The binder covered a largely hydrophobic surface of a cell division inhibitor from Verrucomicrobiota, where helices, strands and loops presented aromatic, aliphatic and proline side chains interspersed with lysine and arginine. Every structure and every effect on binding described here was computed rather than measured.

The target sequence was: MNPNSFTYSSNIKVSPACAYNWHESKDALIKLMPKNLIDIIKYSSIADGNELHLEIKVFFGLFKINWIAKIENVIKEKEFSDLQIKGPFKFWHHRHAFIAAKSADECIMEDQINFILPGGLIINFLFKPLAIWNLKRMFKMRHIKLKNALENI

The starting design, a three-helix minibinder of 69 residues, was: DEKRERDRRDLFLVLFFFAHNALYYHPPGEPDARAVAAAYLIGAILVARFGVGDNPNDPPNYTEYYRRQ

Each variant was made from the best design so far, termed the parent, and its mutations were kept only if it outranked that parent.

The first variant, F16D with Y24F in helix 1, left predicted binding unchanged. F16 had rested against target F59 and F63, whereas D16 met V58 and F59 and hydrogen-bonded to the F59 backbone, perhaps offsetting the missing ring. F24 gave up the tyrosine's contact with target P34.

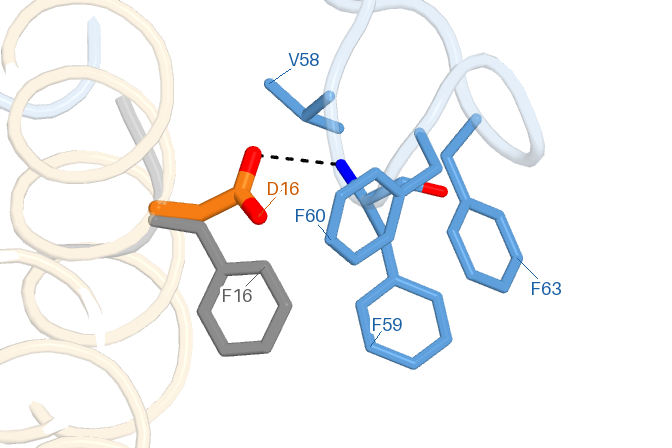
F16D near target V58, F59 and F63, with the old side chain in gray, the new one in orange and target residues in blue. Only one of the repeated predictions is pictured each time, with dashes for its possible hydrogen bonds; the discussion ignores those that don't recur across predictions.

A22S in helix 1, paired with Y66W in helix 3, ranked level with the parent. The serine formed a hydrogen bond to target N134. The tryptophan stayed against target P3 and F91 but exchanged I116 for N114 and lost the tyrosine's bond to the M1 backbone.

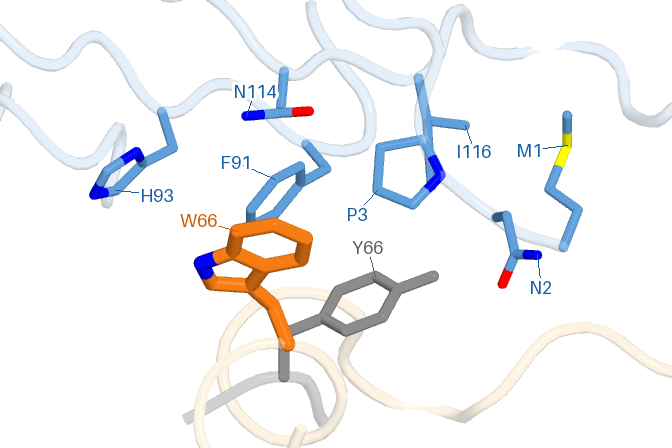
Y66W among target M1, P3, F91, N114 and I116.

L11D in helix 1 and H26Y in the following loop together caused a large predicted loss. The variant could not be placed reliably on the target, so its contacts were unknown. L11 had lain against target P118 and I123, and burying a carboxylate there would probably be costly, although H26Y may have contributed.

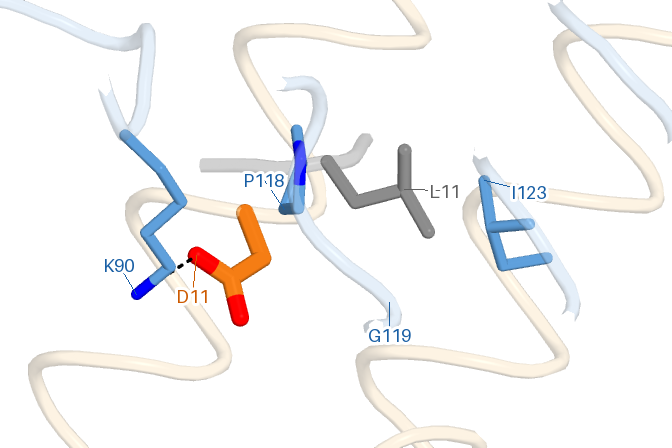
L11D beside target P118, G119 and I123.

With D32E in helix 2, predicted binding improved, and this variant became the parent. The aspartate had made no lasting contact, but glutamate, longer by one methylene, formed a salt bridge with target R137. Since the charge was the same, reach was the likely advantage.

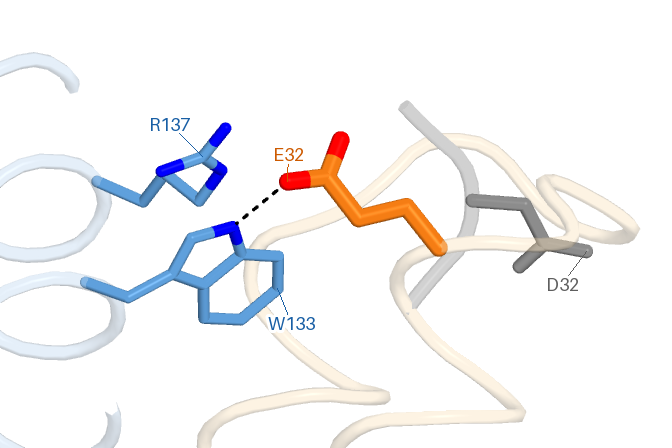
D32E with target W133 and R137, the old binder superimposed on the new pose.

Y40A, also in helix 2, was expected to be a weaker binder. The tyrosine had contacted target F127, L130 and N134 while hydrogen-bonding to the backbone of L130 and A131. Alanine retained only the L130 contact, suggesting that the ring, its hydroxyl or both were useful.

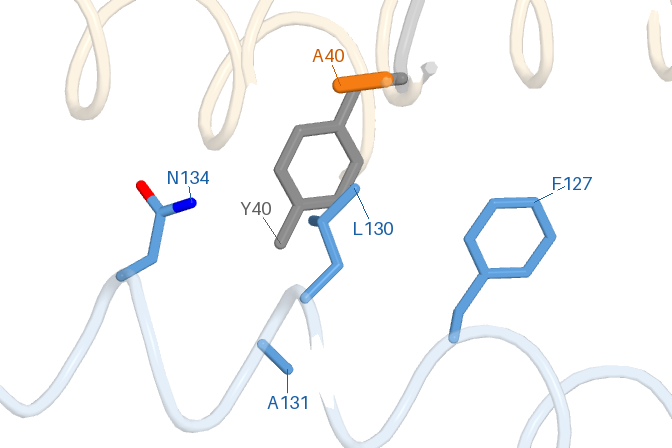
Y40A facing target F127, L130, A131 and N134.

Combining N21L in helix 1 with Y40I gave a poorer predicted binder. L21 traded a hydrogen bond to target N134 for nonpolar contact with M138, and I40 reached only target L130. Both positions thus lost polar interactions, and this variant could not apportion the cost.

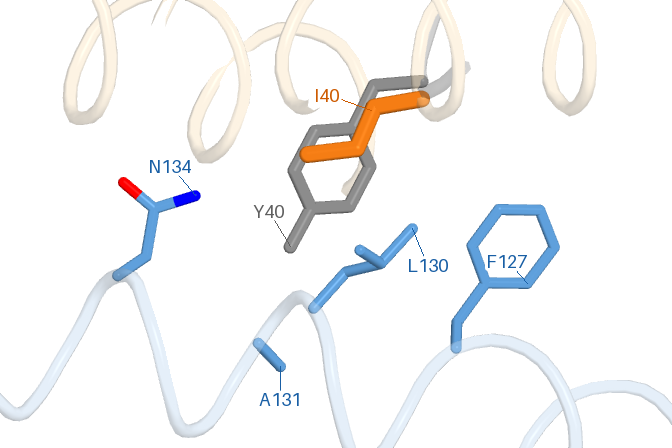
Y40I near target F127, L130, A131 and N134.

N21T alone made no appreciable difference to the ranking. Threonine preserved the hydrogen bond to target N134 and added contact with M138, so a small hydroxyl-bearing side chain appeared to be an adequate substitute for the amide.

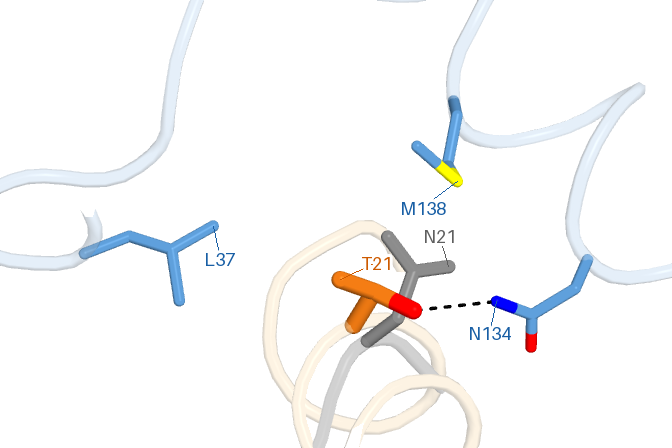
N21T with target L37, N134 and M138.

L13I in helix 1 reduced predicted binding. Leucine had touched target F63 and I65, while isoleucine kept I65 and met P88 instead of F63. Binder A19 also lost contact with target F59. Because the two side chains are isomers, the penalty plausibly arose from shape, with branching near the backbone fitting less well.

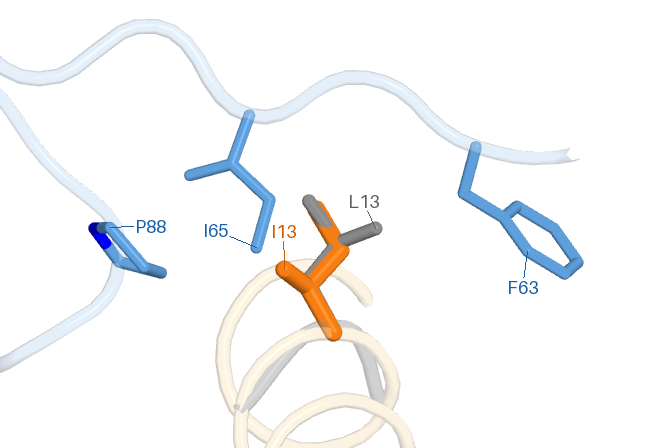
L13I among target F63, I65 and P88.

Predicted binding was unchanged by A39T in helix 2. Alanine had only grazed target F127 and L130, and the larger threonine settled against L130, apparently adding too little to matter.

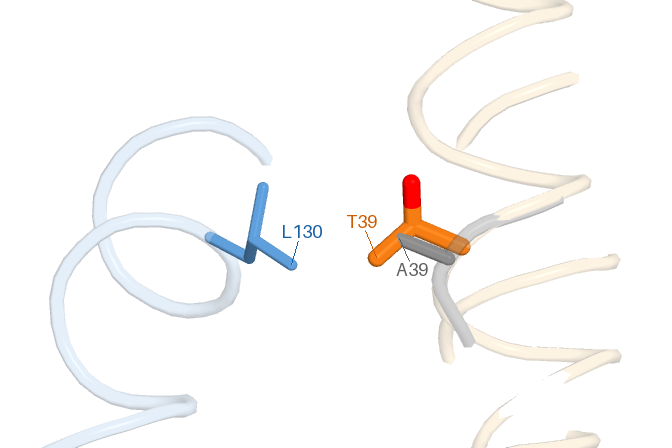
A39T next to target L130.

H20Q in helix 1 and H26N in the loop produced a predicted gain, and both were carried forward. H20 had contacted target L37, V58 and F59 and bonded to the F59 backbone. Q20 packed only against V58 but bonded to the backbone of both K57 and F59, as an amide that donates and accepts hydrogen bonds can. N26 bonded to target R137, which the histidine had merely brushed. Either mutation could have been responsible.

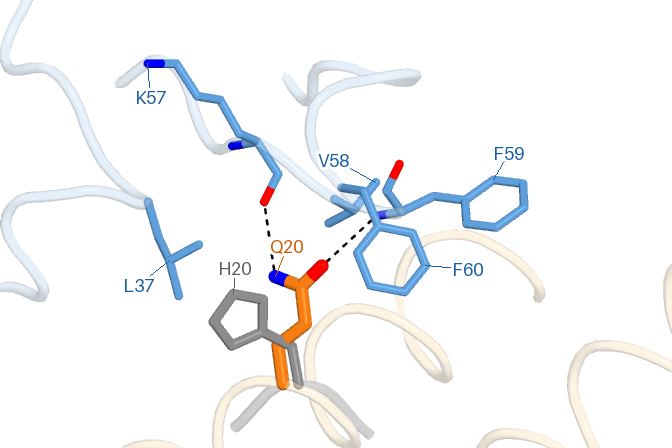
H20Q alongside target L37, K57, V58 and F59.

The loop mutation D58E, with Y62F in helix 3, ranked about the same as the parent. E58 formed a salt bridge with target K90, which aspartate had scarcely reached. F62 lost the tyrosine's contact and hydrogen bond with target M1 but remained against K90, F91 and I116. The effects may have been small or may have cancelled.

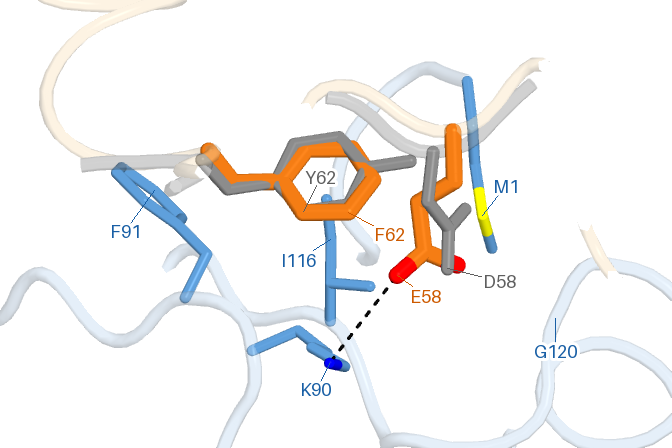
Y62F and D58E with target M1, K90, F91 and I116.

N55D, in the loop before helix 3, brought neither a predicted gain nor a loss. The asparagine's hydrogen bond to the backbone of target G119 disappeared, leaving aspartate at the fringe of G120 and L121. That bond therefore seemed dispensable.

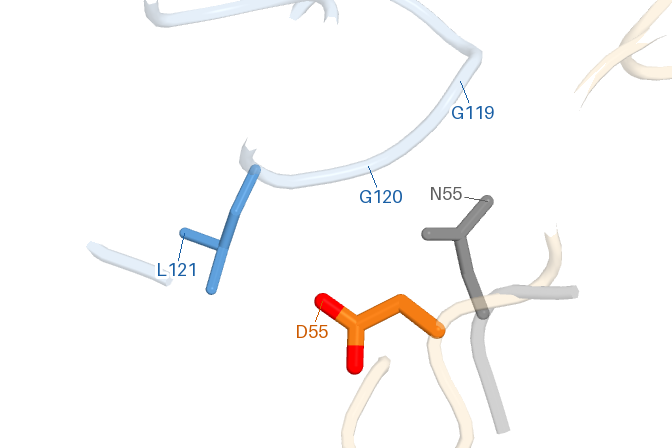
N55D near target G119, G120 and L121.

Y40I on its own ranked worse. Like alanine, isoleucine held target L130 but lost F127, N134 and the backbone hydrogen bonds. Its hydrophobic bulk apparently could not replace the tyrosine's interactions, which may also explain the earlier result with N21L.

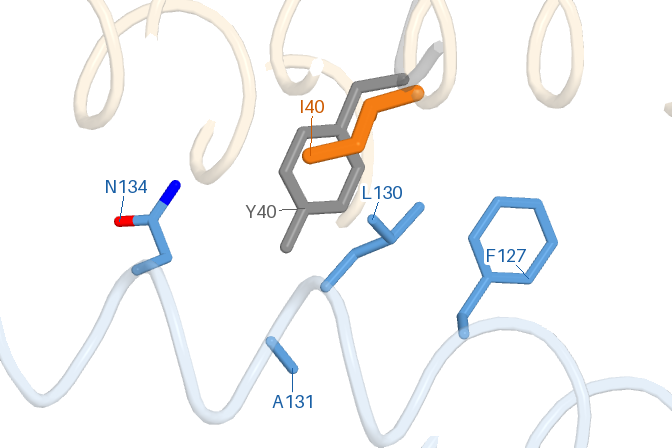
Y40I beside target F127, L130, A131 and N134.

Y40L together with the loop mutation G53P gave a better predicted binder, which became the parent. L40 likewise contacted only target L130, but P53 lay against target I123, where glycine had had no stable partner. Proline may also have stiffened the loop, and leucine generally suits a helix better than isoleucine. Neither mutation was tested alone, so the credit belonged to the pair.

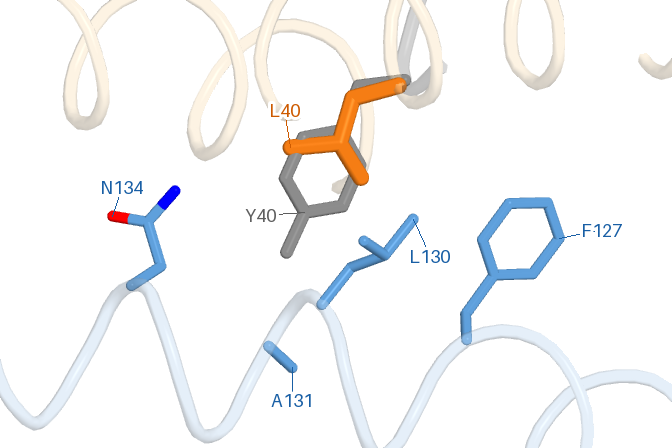
Y40L facing target F127, L130, A131 and N134.

R67Y in helix 3 left the ranking essentially where it was. It removed a positive charge near target K70, kept contact with L83 and added a hydrogen bond to E72. Binder Y62 meanwhile lost its bond to target M1 and its contact with F91, possibly offsetting any benefit.

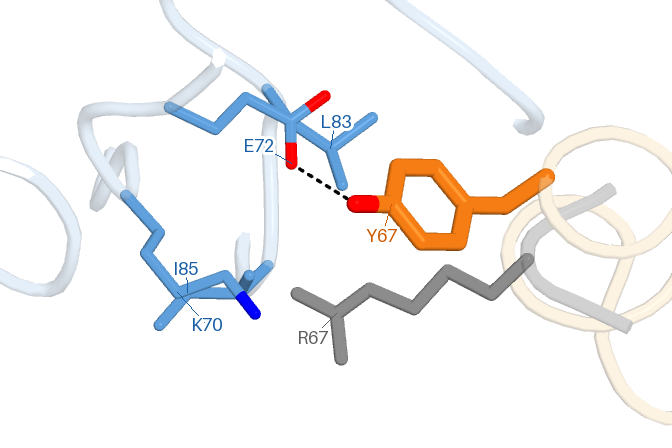
R67Y among target K70, E72 and L83.

T63R, in the same helix, was predicted to bind about as well as the parent. Arginine retained target L83, added contact with I85 and bonded to the backbone of I85 in place of Q84, an apparently even exchange.

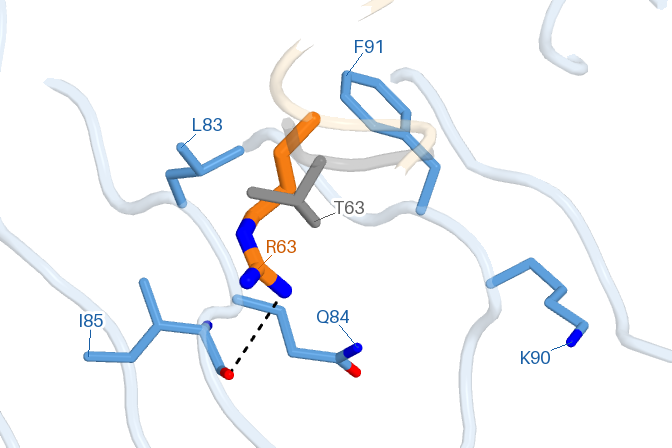
T63R alongside target L83, Q84 and I85.

D7F and L13I, both in helix 1, sharply reduced predicted binding. F7 leaned on target K90 but lost the aspartate's salt bridge to it and its contact with P118, while I13 again exchanged target F63 for P88. L13I had cost less alone in an earlier parent, suggesting, without proving, that losing the salt bridge added to the penalty.

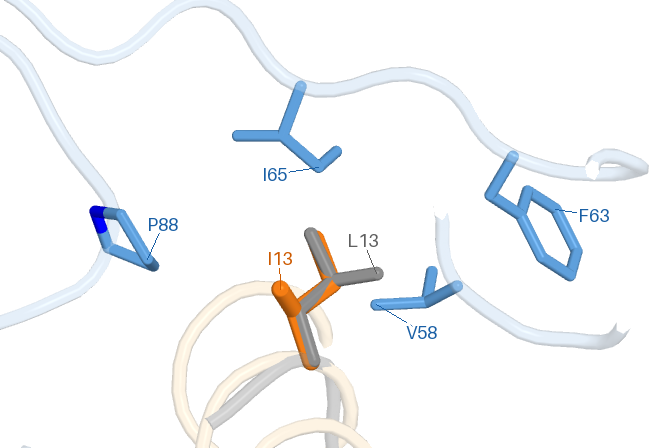
L13I with target V58, F63, I65 and P88.

N55A ranked better and was retained. Asparagine had bonded to the backbone of target G119 and rested on G120, whereas alanine hardly touched either, so the contacts did not explain the gain. Since aspartate had been neutral here, a smaller, nonpolar residue may simply have been easier to accommodate.

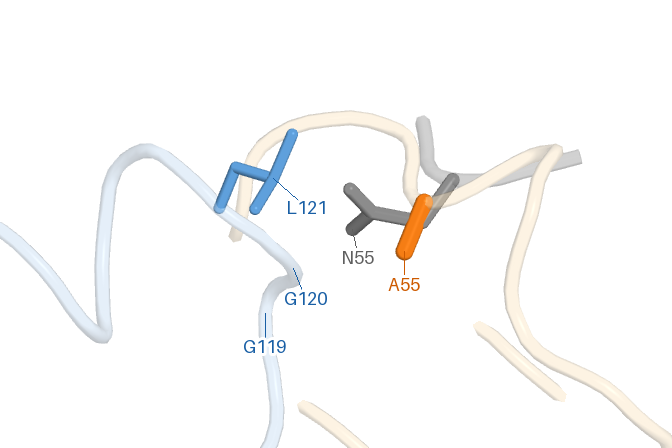
N55A near target G119, G120 and L121.

Y62N resulted in a predicted loss. The tyrosine had nestled among target M1, K90, F91 and I116, but asparagine made no persistent contact, and a new salt bridge from binder D58 to target K90 did not compensate. Given the earlier tolerance of phenylalanine alongside D58E, the ring probably mattered more than the hydroxyl.

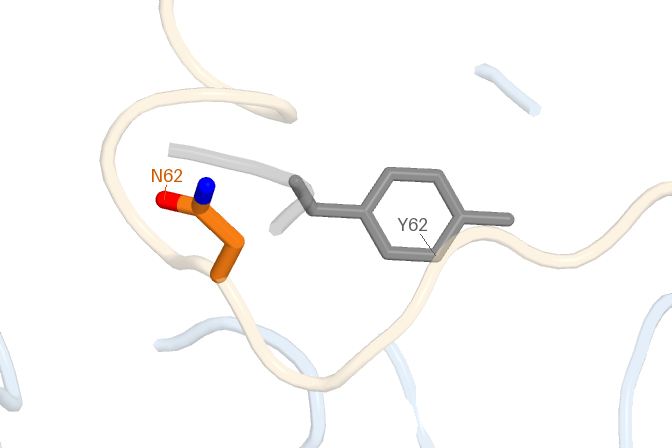
Y62N, with the old binder superimposed on the new pose and no target residue near enough to draw.

The best design overall carried H20Q, H26N, D32E, Y40L, G53P and N55A. It ranked far better than the start, and its interface was predicted with confidence.

Its sequence was: DEKRERDRRDLFLVLFFFAQNALYYNPPGEPEARAVAAALLIGAILVARFGVPDAPNDPPNYTEYYRRQ

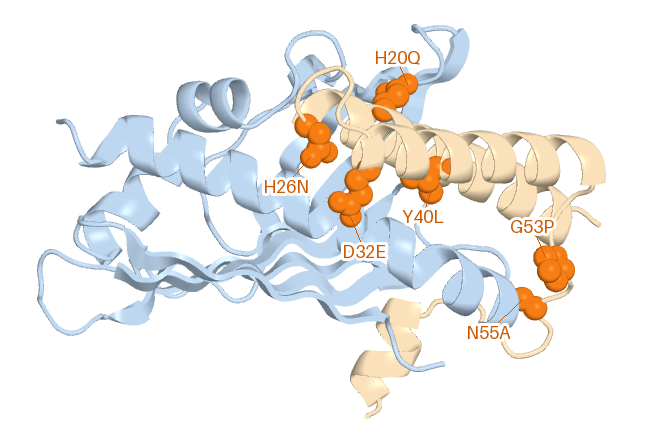
The final complex, with the target in pale blue, the binder in pale orange and side chains that differ from the start as orange spheres.

Taken together, the predictions favored a hydrophobic face on helix 1, with L11 against target P118 and I123 and L13 against target F63 and I65. Binder V14, L15, F17 and F18 extended this face but were never varied. Helix 3 was well served by an aromatic ring at position 62, over target F91 and I116. Around these nonpolar contacts, the favored designs placed an acid at position 7 near target K90, glutamate at 32 within reach of target R137, and amides at 20 and 26 to bond with the target backbone and R137, respectively. Position 40 did best as tyrosine, or as leucine accompanied by proline at 53, and position 55 as alanine. The predictions argued against isoleucine at 13, alanine or isoleucine at 40 and asparagine at 62, and, less certainly because they were tested only in pairs, against aspartate at 11 and phenylalanine at 7.